Q: The target is an acetyltransferase from Geodermatophilaceae, a member of the enzymes that move acetyl groups onto other molecules; the chain may be one domain of it: MEITVVDVPERGRFEIRDGERVVGLASYHVHEGVMTLPHTEIDPTMGGRGLGTQLVATVLTAARERGLHVLPYCSFIRKYLVDHPEQLDLVADADRPTFGLAPAHS
The starting design is a nanobody of 126 residues, and both chains are numbered straight through from their first residue: QVQLVESGGGLVQAGGSLRLSCAVSGRTSSVGSMGWFRQAPGKEREFVAGILFRLELTYVADSAKGRFTISRDNAKNSVYLQMDSLKPEDTALYYCAAGERDTLSGWLKEDFYLYWGQGTQVTVSS

Modelled complex:
Amino acid sequence: MEITVVDVPERGRFEIRDGERVVGLASYHVHEGVMTLPHTEIDPTMGGRGLGTQLVATVLTAARERGLHVLPYCSFIRKYLVDHPEQLDLVADADRPTFGLAPAHS
Amino acid sequence: QVQLVESGGGLVQAGGSLRLSCAVSGRTSSVGSMGWFRQAPGKEREFVAGILFRLELTYVADSAKGRFTISRDNAKNSVYLQMDSLKPEDTALYYCAAGERDTLSGWLKEDFYLYWGQGTQVTVSS
Repeated sequence: MEITVVDVPERGRFEIRDGERVVGLASYHVHEGVMTLPHTEIDPTMGGRGLGTQLVATVLTAARERGLHVLPYCSFIRKYLVDHPEQLDLVADADRPTFGLAPAHS
Repeated sequence: QVQLVESGGGLVQAGGSLRLSCAVSGRTSSVGSMGWFRQAPGKEREFVAGILFRLELTYVADSAKGRFTISRDNAKNSVYLQMDSLKPEDTALYYCAAGERDTLSGWLKEDFYLYWGQGTQVTVSS
């Protein structure tokens, strides 16, 4: 089992692969400093191995390195952000209520 | 509503090549995926190769990896299985299958596919 996450910009997605087999993907669009994340899919037969977490972590790291804010329309990425609140600064304060995410301050 | 017709099977010596074709007719706009399965005598039918149309993904089973290639010709509503370096253990009845879903969930399994061809025999002699 050789898991890699690869950015495939010509198809607008990150792929998580087991060897040559694509076992998951996260699609994206980048426009004016914003990475929109509409769809994430993981092969459910690969469930319980942390592949979705690994994929999302790589995508969010890439967004941060590129200086982008994110719009997490995909529910899997929103769940990841709930579980990793230190990453919430990737979502603009004004956008957080749209996605059900914790406000920046109480 | 979707009809599949396989062709291209036959007798070939070990090390040889064959190209299987699957012609799709009927409500072709409802097809989002296609696969090739095979069944040797006395064995269960097994996945050989598959293609997801909109995700643009293909996969070939480990037993055929590096030897078989699946491809699609959108203009002709056809899917092909190129089989190179054939071995006697590749001898089987090969089925084309079509599904309506275009998703990673379950696409290597028989029950993912709703429509099936009659099969084309491939026989590899030593």
How does this design sit on the target?

A: In the model, two of its loops do most of the work. From CDR2, the backbone of Leu55 hydrogen-bonds to the target's Arg13 while its side chain rests on the target's Leu25. Glu56 forms a salt bridge with the target's Arg11, Leu57 lies against Val22 and Tyr59 against Arg21. Just beyond that loop, the binder's Lys65 touches the target's Glu20. From CDR3, Thr103 hydrogen-bonds to the target's Glu41, Leu104 covers Val23, Gly24, Glu41 and Asp43 and adds a backbone hydrogen bond to Glu41, and Ser105 meets Pro44. All of this is computed: a structure prediction model supplies both the poses and the binding outcomes, and nothing here is a laboratory measurement.

Q: Start with the CDR3 leucine. What does L104Y do to the binder's affinity for the target?

A: L104Y is predicted to lower it, by a large margin, so the starting design remains the best design so far. Leu104 covers a patch of Val23, Gly24, Glu41 and Asp43. With tyrosine there, the model no longer settles on a dependable pose, so no new contacts can be read. A likely reason is size: the tyrosine ring is much bulkier than the leucine it replaces.

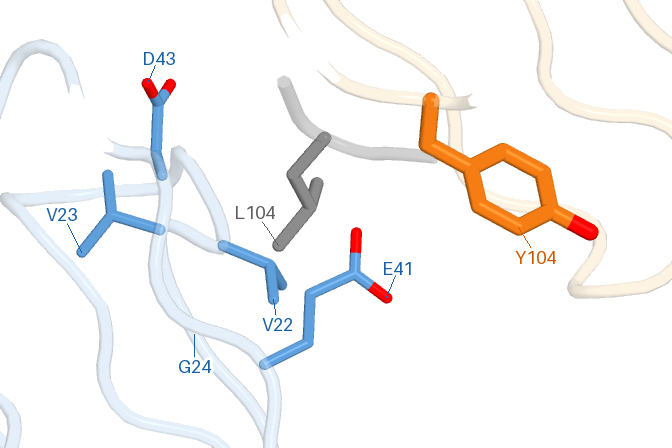
L104Y, with the old side chain in gray, the new one in orange and the target's Val22, Val23, Gly24, Glu41 and Asp43 in blue; the variant is laid onto the earlier design's pose. Each close-up shows one of several predicted models, with close polar atoms joined by dashes; the text goes by what most predictions agree on, which may be fewer bonds.

Q: Next door in CDR3, does S105F help or hurt?

A: S105F hurts, according to the prediction, and the starting design is kept. Ser105 is a small residue resting against the target's Pro44. Phenylalanine might seem a natural partner for a proline, but the modelled complex loses its reliable arrangement. Perhaps the large ring is too big for the space this serine occupies.

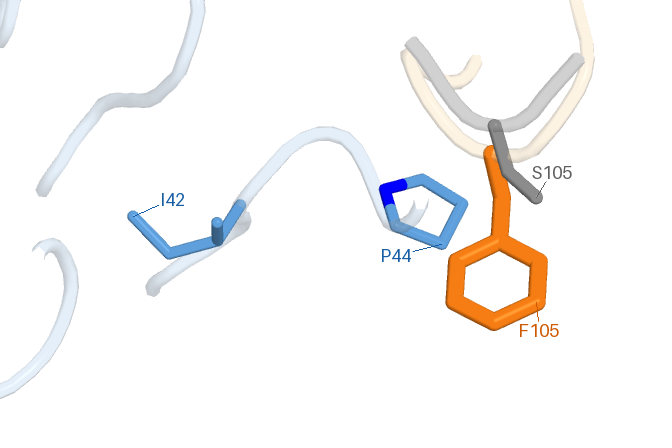
S105F beside the target's Ile42 and Pro44.

Q: Now a pair in CDR2. In what direction, if any, would L57A/Y59F move binding to the target?

A: Downward, and far: L57A/Y59F is predicted to bind much less well, so the best design so far is unchanged. Leu57 lies on the target's Val22 and Tyr59 on its Arg21, and the double variant yields no pose firm enough to interpret. Alanine offers less greasy surface than leucine, and phenylalanine lacks tyrosine's hydroxyl. Either loss could matter, but the two edits came together, so the damage can't be assigned to one of them.

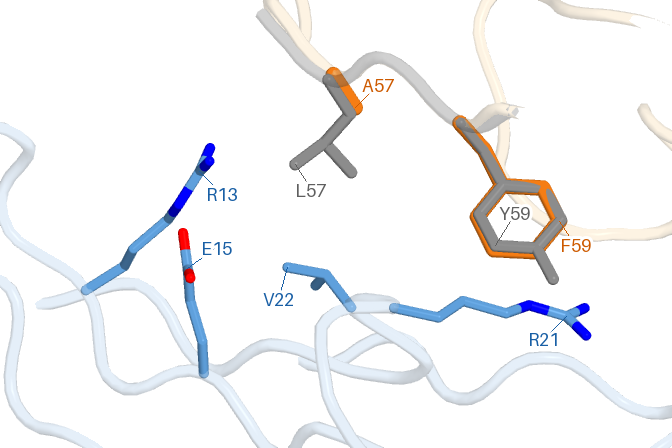
L57A/Y59F near the target's Arg13, Glu15, Arg21 and Val22, with the variant laid onto the earlier design's pose.

Q: Back to CDR3, with a smaller change. "L104V would impair recognition of the target." True?

A: True; the prediction is that L104V impairs recognition, though less severely than the tyrosine did. The starting design stays in place. Valine is still greasy but shorter than leucine, so it probably covers less of the patch formed by Val23, Gly24, Glu41 and Asp43. The model again gives no trustworthy pose, so that remains an inference.

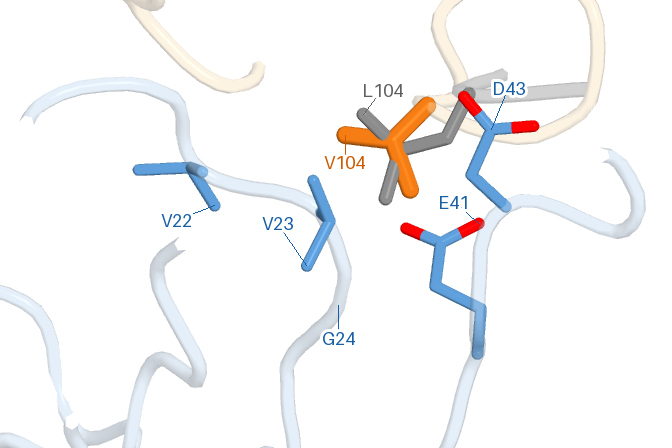
L104V facing the target's Val22, Val23, Gly24, Glu41 and Asp43.

Q: What does L104I/S105K do to the binder's affinity for the target?

A: L104I/S105K is predicted to raise it, and the pair is carried forward as the best design so far. Ile104 keeps everything Leu104 had: the contacts with Val23, Gly24, Glu41 and Asp43, and the backbone hydrogen bond to Glu41. Lys105 still rests on Pro44, as the serine did. Isoleucine matches leucine in size and greasiness, which fits the preserved contacts, but the listed contacts don't explain the gain, and the two edits share the credit.

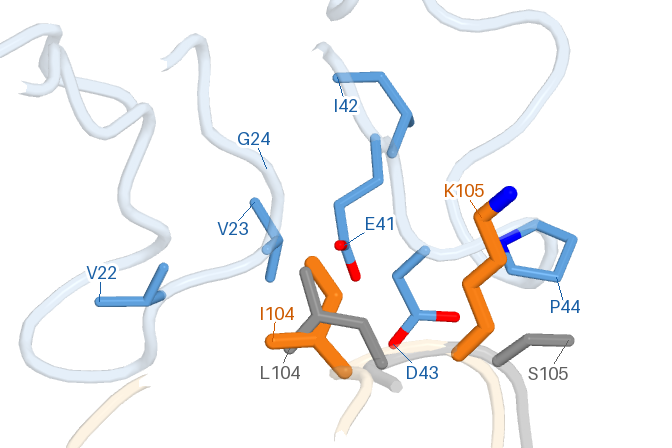
L104I/S105K against the target's Val22, Val23, Gly24, Glu41, Ile42, Asp43 and Pro44.

Q: Does Y59N/L108T, one edit in CDR2 and one in CDR3, help or hurt?

A: Y59N/L108T hurts in the model, so the best design so far stays as it was. Both original residues lean on the same target residue, Arg21. Asn59 keeps only a faint contact with it, and Thr108 has no lasting contact with the target at all. Both replacements are smaller, which probably leaves Arg21 poorly covered. How much each contributes is unknown.

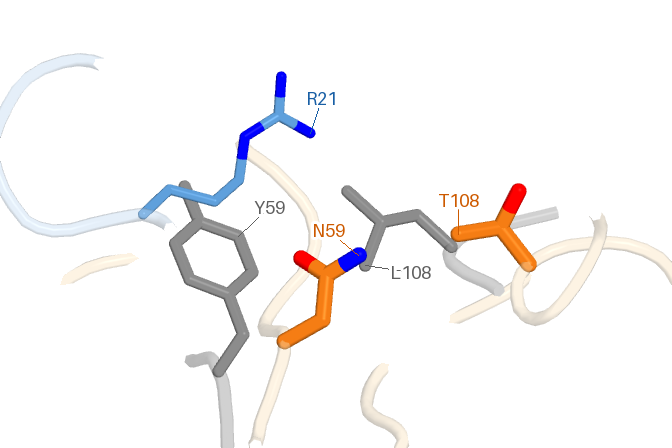
Y59N/L108T around the target's Arg21.

Q: In what direction, if any, would G106S in CDR3 move binding to the target?

A: No clear direction; with G106S, predicted binding stays about where it was, and the edit isn't carried forward. Gly106 has no steady contact with the target. Ser106 gains a hydrogen bond from its backbone to the target's Asp43, yet the ranking hardly moves. That bond alone seems to add little, and the small serine side chain makes no listed contact of its own.

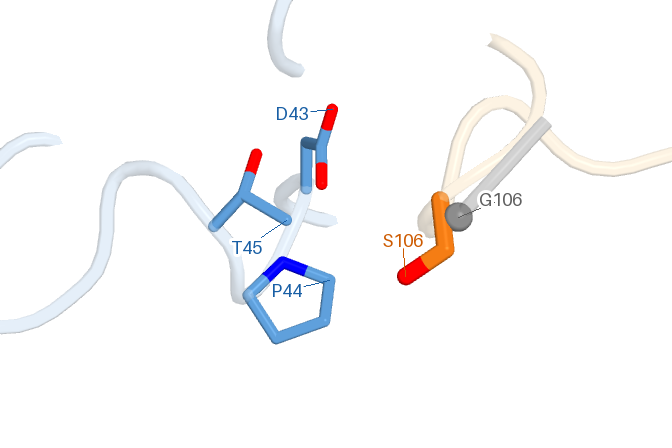
G106S close to the target's Asp43, Pro44 and Thr45.

Q: "L57H in CDR2 would impair recognition of the target." True?

A: True, as far as the prediction goes: L57H impairs recognition, and the best design so far keeps its leucine. The contacts alone would not suggest this. His57 still lies against Val22 and its side chain gains a hydrogen bond to that residue's backbone, while Ile104 also reaches Val22. A possible reason is that histidine is more polar than leucine and so a poorer match for a greasy valine.

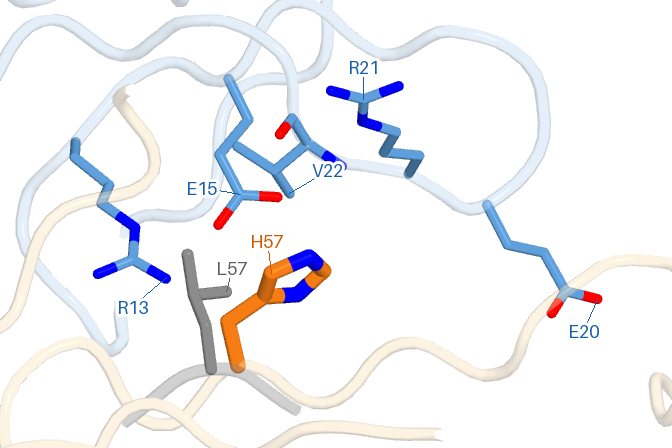
L57H by the target's Arg13, Glu15, Glu20, Arg21 and Val22.

Q: What does L55R, also in CDR2, do to the binder's affinity for the target?

A: L55R is predicted to lower it sharply, and the edit is dropped. Leu55 contributes a backbone hydrogen bond to the target's Arg13 and a greasy contact with its Leu25. After the change, the model offers no pose it can stand behind. Charge is a plausible cause: arginine brings a positive group to a spot where the target already has Arg13, and it suits Leu25 poorly.

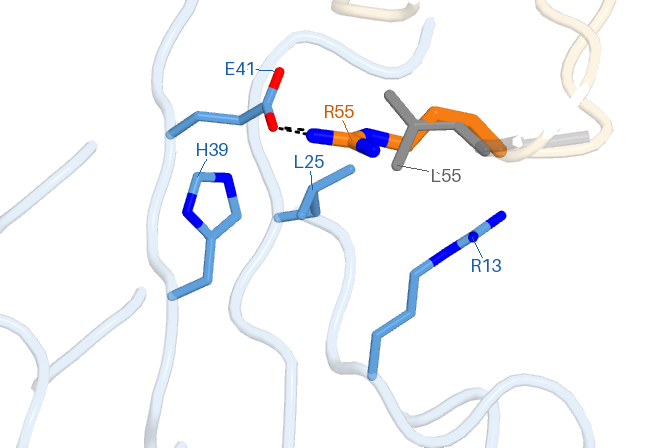
L55R next to the target's Arg13, Leu25, His39 and Glu41.

Q: Does L55F/Y59R, a CDR2 pair, help or hurt?

A: L55F/Y59R hurts badly in the prediction, and the best design so far is unchanged. Leu55 sits with Arg13 and Leu25, Tyr59 with Arg21, and the variant gives no clear pose for either replacement. Arg59 would face the target's Arg21 with the same positive charge, which likely counts against it. Phe55 is greasy but bulkier than leucine, and its own effect can't be separated out.

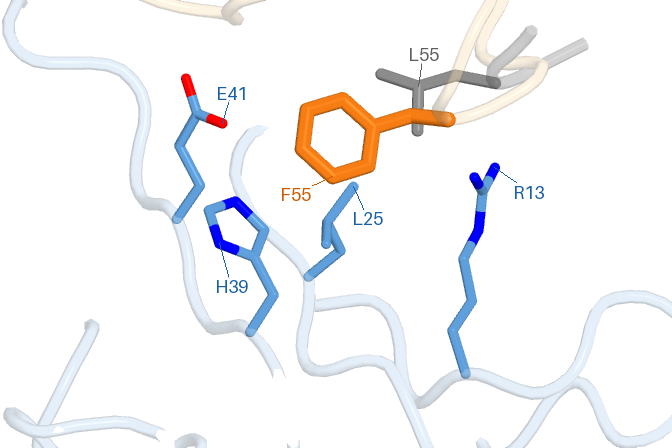
L55F, one half of L55F/Y59R, near the target's Arg13, Leu25, His39 and Glu41.

Q: In what direction, if any, would G106M move binding to the target?

A: Upward; G106M is predicted to improve binding, and it joins L104I/S105K in the best design so far. Where the glycine had no steady contact, Met106 hydrogen-bonds to Asp43 through its backbone and lays its side chain against Pro44 and Thr45. The serine variant had the same backbone bond without a gain, so the likely benefit comes from methionine's long, greasy side chain.

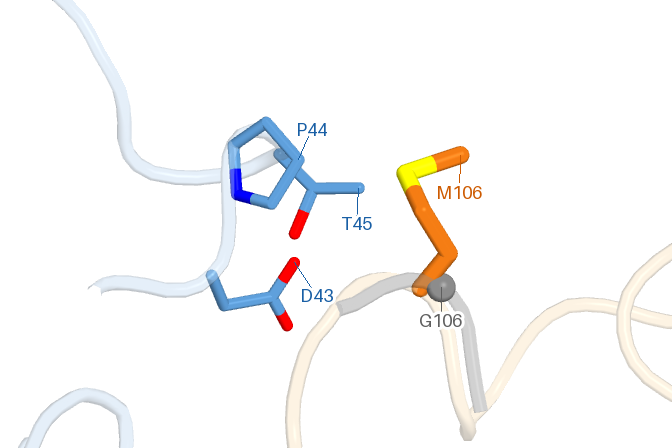
G106M over the target's Asp43, Pro44 and Thr45.

Q: "R54K in CDR2 would impair recognition of the target." True?

A: Not true; with R54K, predicted recognition holds steady, and the edit isn't carried forward. Neither Arg54 nor Lys54 has a steady contact with the target. The swap also keeps the positive charge, so a flat result is unsurprising.

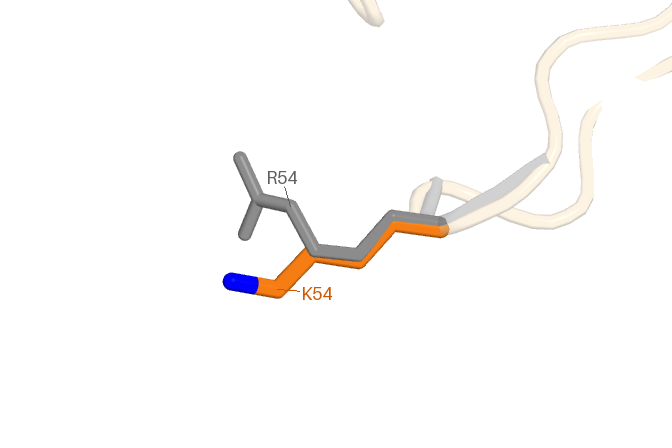
R54K in CDR2, where no target residue is close enough to be drawn.

Q: What does T103I in CDR3 do to the binder's affinity for the target?

A: T103I is predicted to lower it greatly, so the threonine stays in the best design so far. Thr103 hydrogen-bonds to the target's Glu41. Isoleucine is similar in bulk, but its side chain is purely greasy and can't make such a bond. That loss beside a charged glutamate is the probable reason, although the model's pose is too uncertain to show what replaces it.

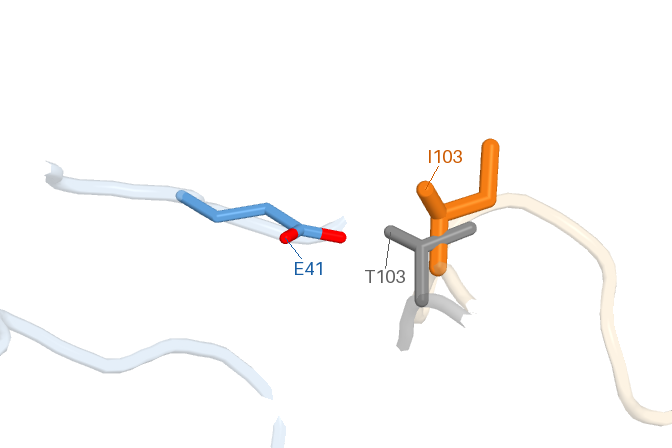
T103I opposite the target's Glu41.

Q: Does L57I in CDR2 help or hurt?

A: L57I helps, by the model's estimate, and becomes part of the best design so far. Ile57 keeps the contact with Val22 and adds one with Arg13. Elsewhere, Ile104 now touches Gly24 and the binder's Lys109 touches Thr45. Isoleucine stays as greasy as leucine while branching closer to the backbone, and that shape may suit this spot slightly better.

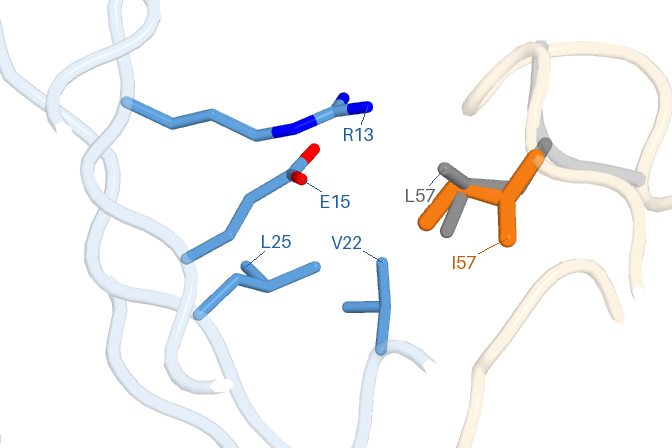
L57I against the target's Arg13, Glu15, Val22 and Leu25.

Q: In what direction, if any, would Y59L/T103N move binding to the target?

A: Steeply downward; Y59L/T103N is predicted to bind far less well and is set aside. Tyr59 covers the target's Arg21, and Thr103 hydrogen-bonds to its Glu41. No dependable pose emerges for the pair. Leucine lacks tyrosine's aromatic ring and hydroxyl, which may weaken the cover on Arg21. Asparagine can still hydrogen-bond but differs in shape from threonine, and its share of the loss is unknown.

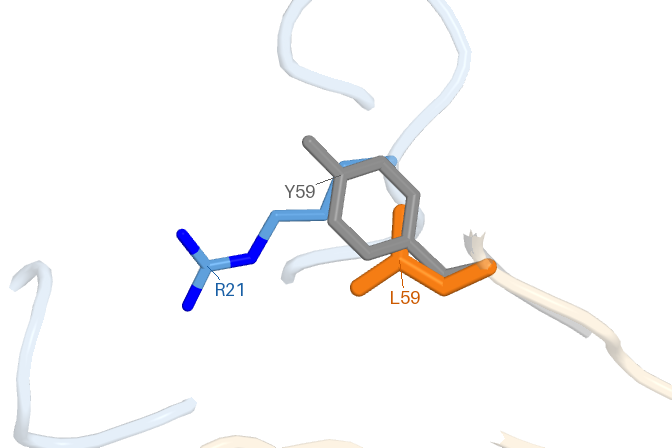
Y59L, one half of Y59L/T103N, near the target's Arg21, with the variant laid onto the earlier design's pose.

Q: What does Y59G do to the binder's affinity for the target?

A: Y59G is predicted to lower it severely, and the best design so far keeps Tyr59. This edit stands alone, so the drop belongs to this position. Gly59 has no side chain to lay on Arg21, and that contact vanishes. The touches of Ile104 on Gly24 and Lys109 on Thr45 disappear as well.

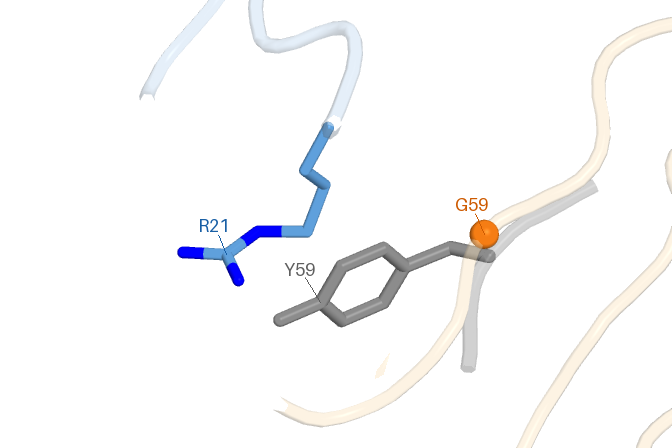
Y59G beside the target's Arg21.

Q: Which design comes out on top overall?

A: The one carrying L57I, L104I, S105K and G106M, predicted to rank far better than the starting design, with a confident modelled interface. Lys105 now touches Glu41 and Ile42 as well as Pro44, and Ile104 also reaches Ile42. Whether it truly binds is unknown. Its sequence is: QVQLVESGGGLVQAGGSLRLSCAVSGRTSSVGSMGWFRQAPGKEREFVAGILFRLEITYVADSAKGRFTISRDNAKNSVYLQMDSLKPEDTALYYCAAGERDTIKMWLKEDFYLYWGQGTQVTVSS

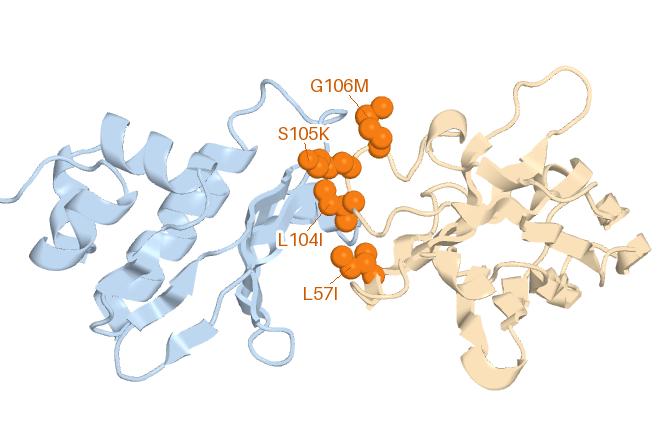
The whole final complex, with the target in pale blue, the binder in pale orange and the side chains that differ from the start as orange spheres.

Q: So what does this target want from a binder?

A: The predictions favor a greasy core flanked by polar and aromatic contacts. Positions 57 and 104 want mid-sized greasy side chains, with isoleucine present in the best design at both; histidine at 57, and valine or tyrosine at 104, are best avoided. Position 55 favors leucine against Leu25. Arginine there is predicted to be costly, while phenylalanine was seen only alongside Y59R.

Tyrosine at 59 looks like the right cover for Arg21. Glycine alone is strongly disfavored, and every other replacement also did worse, though always with a second edit. Thr103 should keep its hydrogen bond to Glu41; isoleucine loses it, and asparagine was never seen alone. At 105, phenylalanine is disfavored and lysine is acceptable alongside Ile104. At 106, a long greasy side chain reaching Pro44 and Thr45 is favored over a small one. Position 54, away from the contacts, tolerates a swap between arginine and lysine.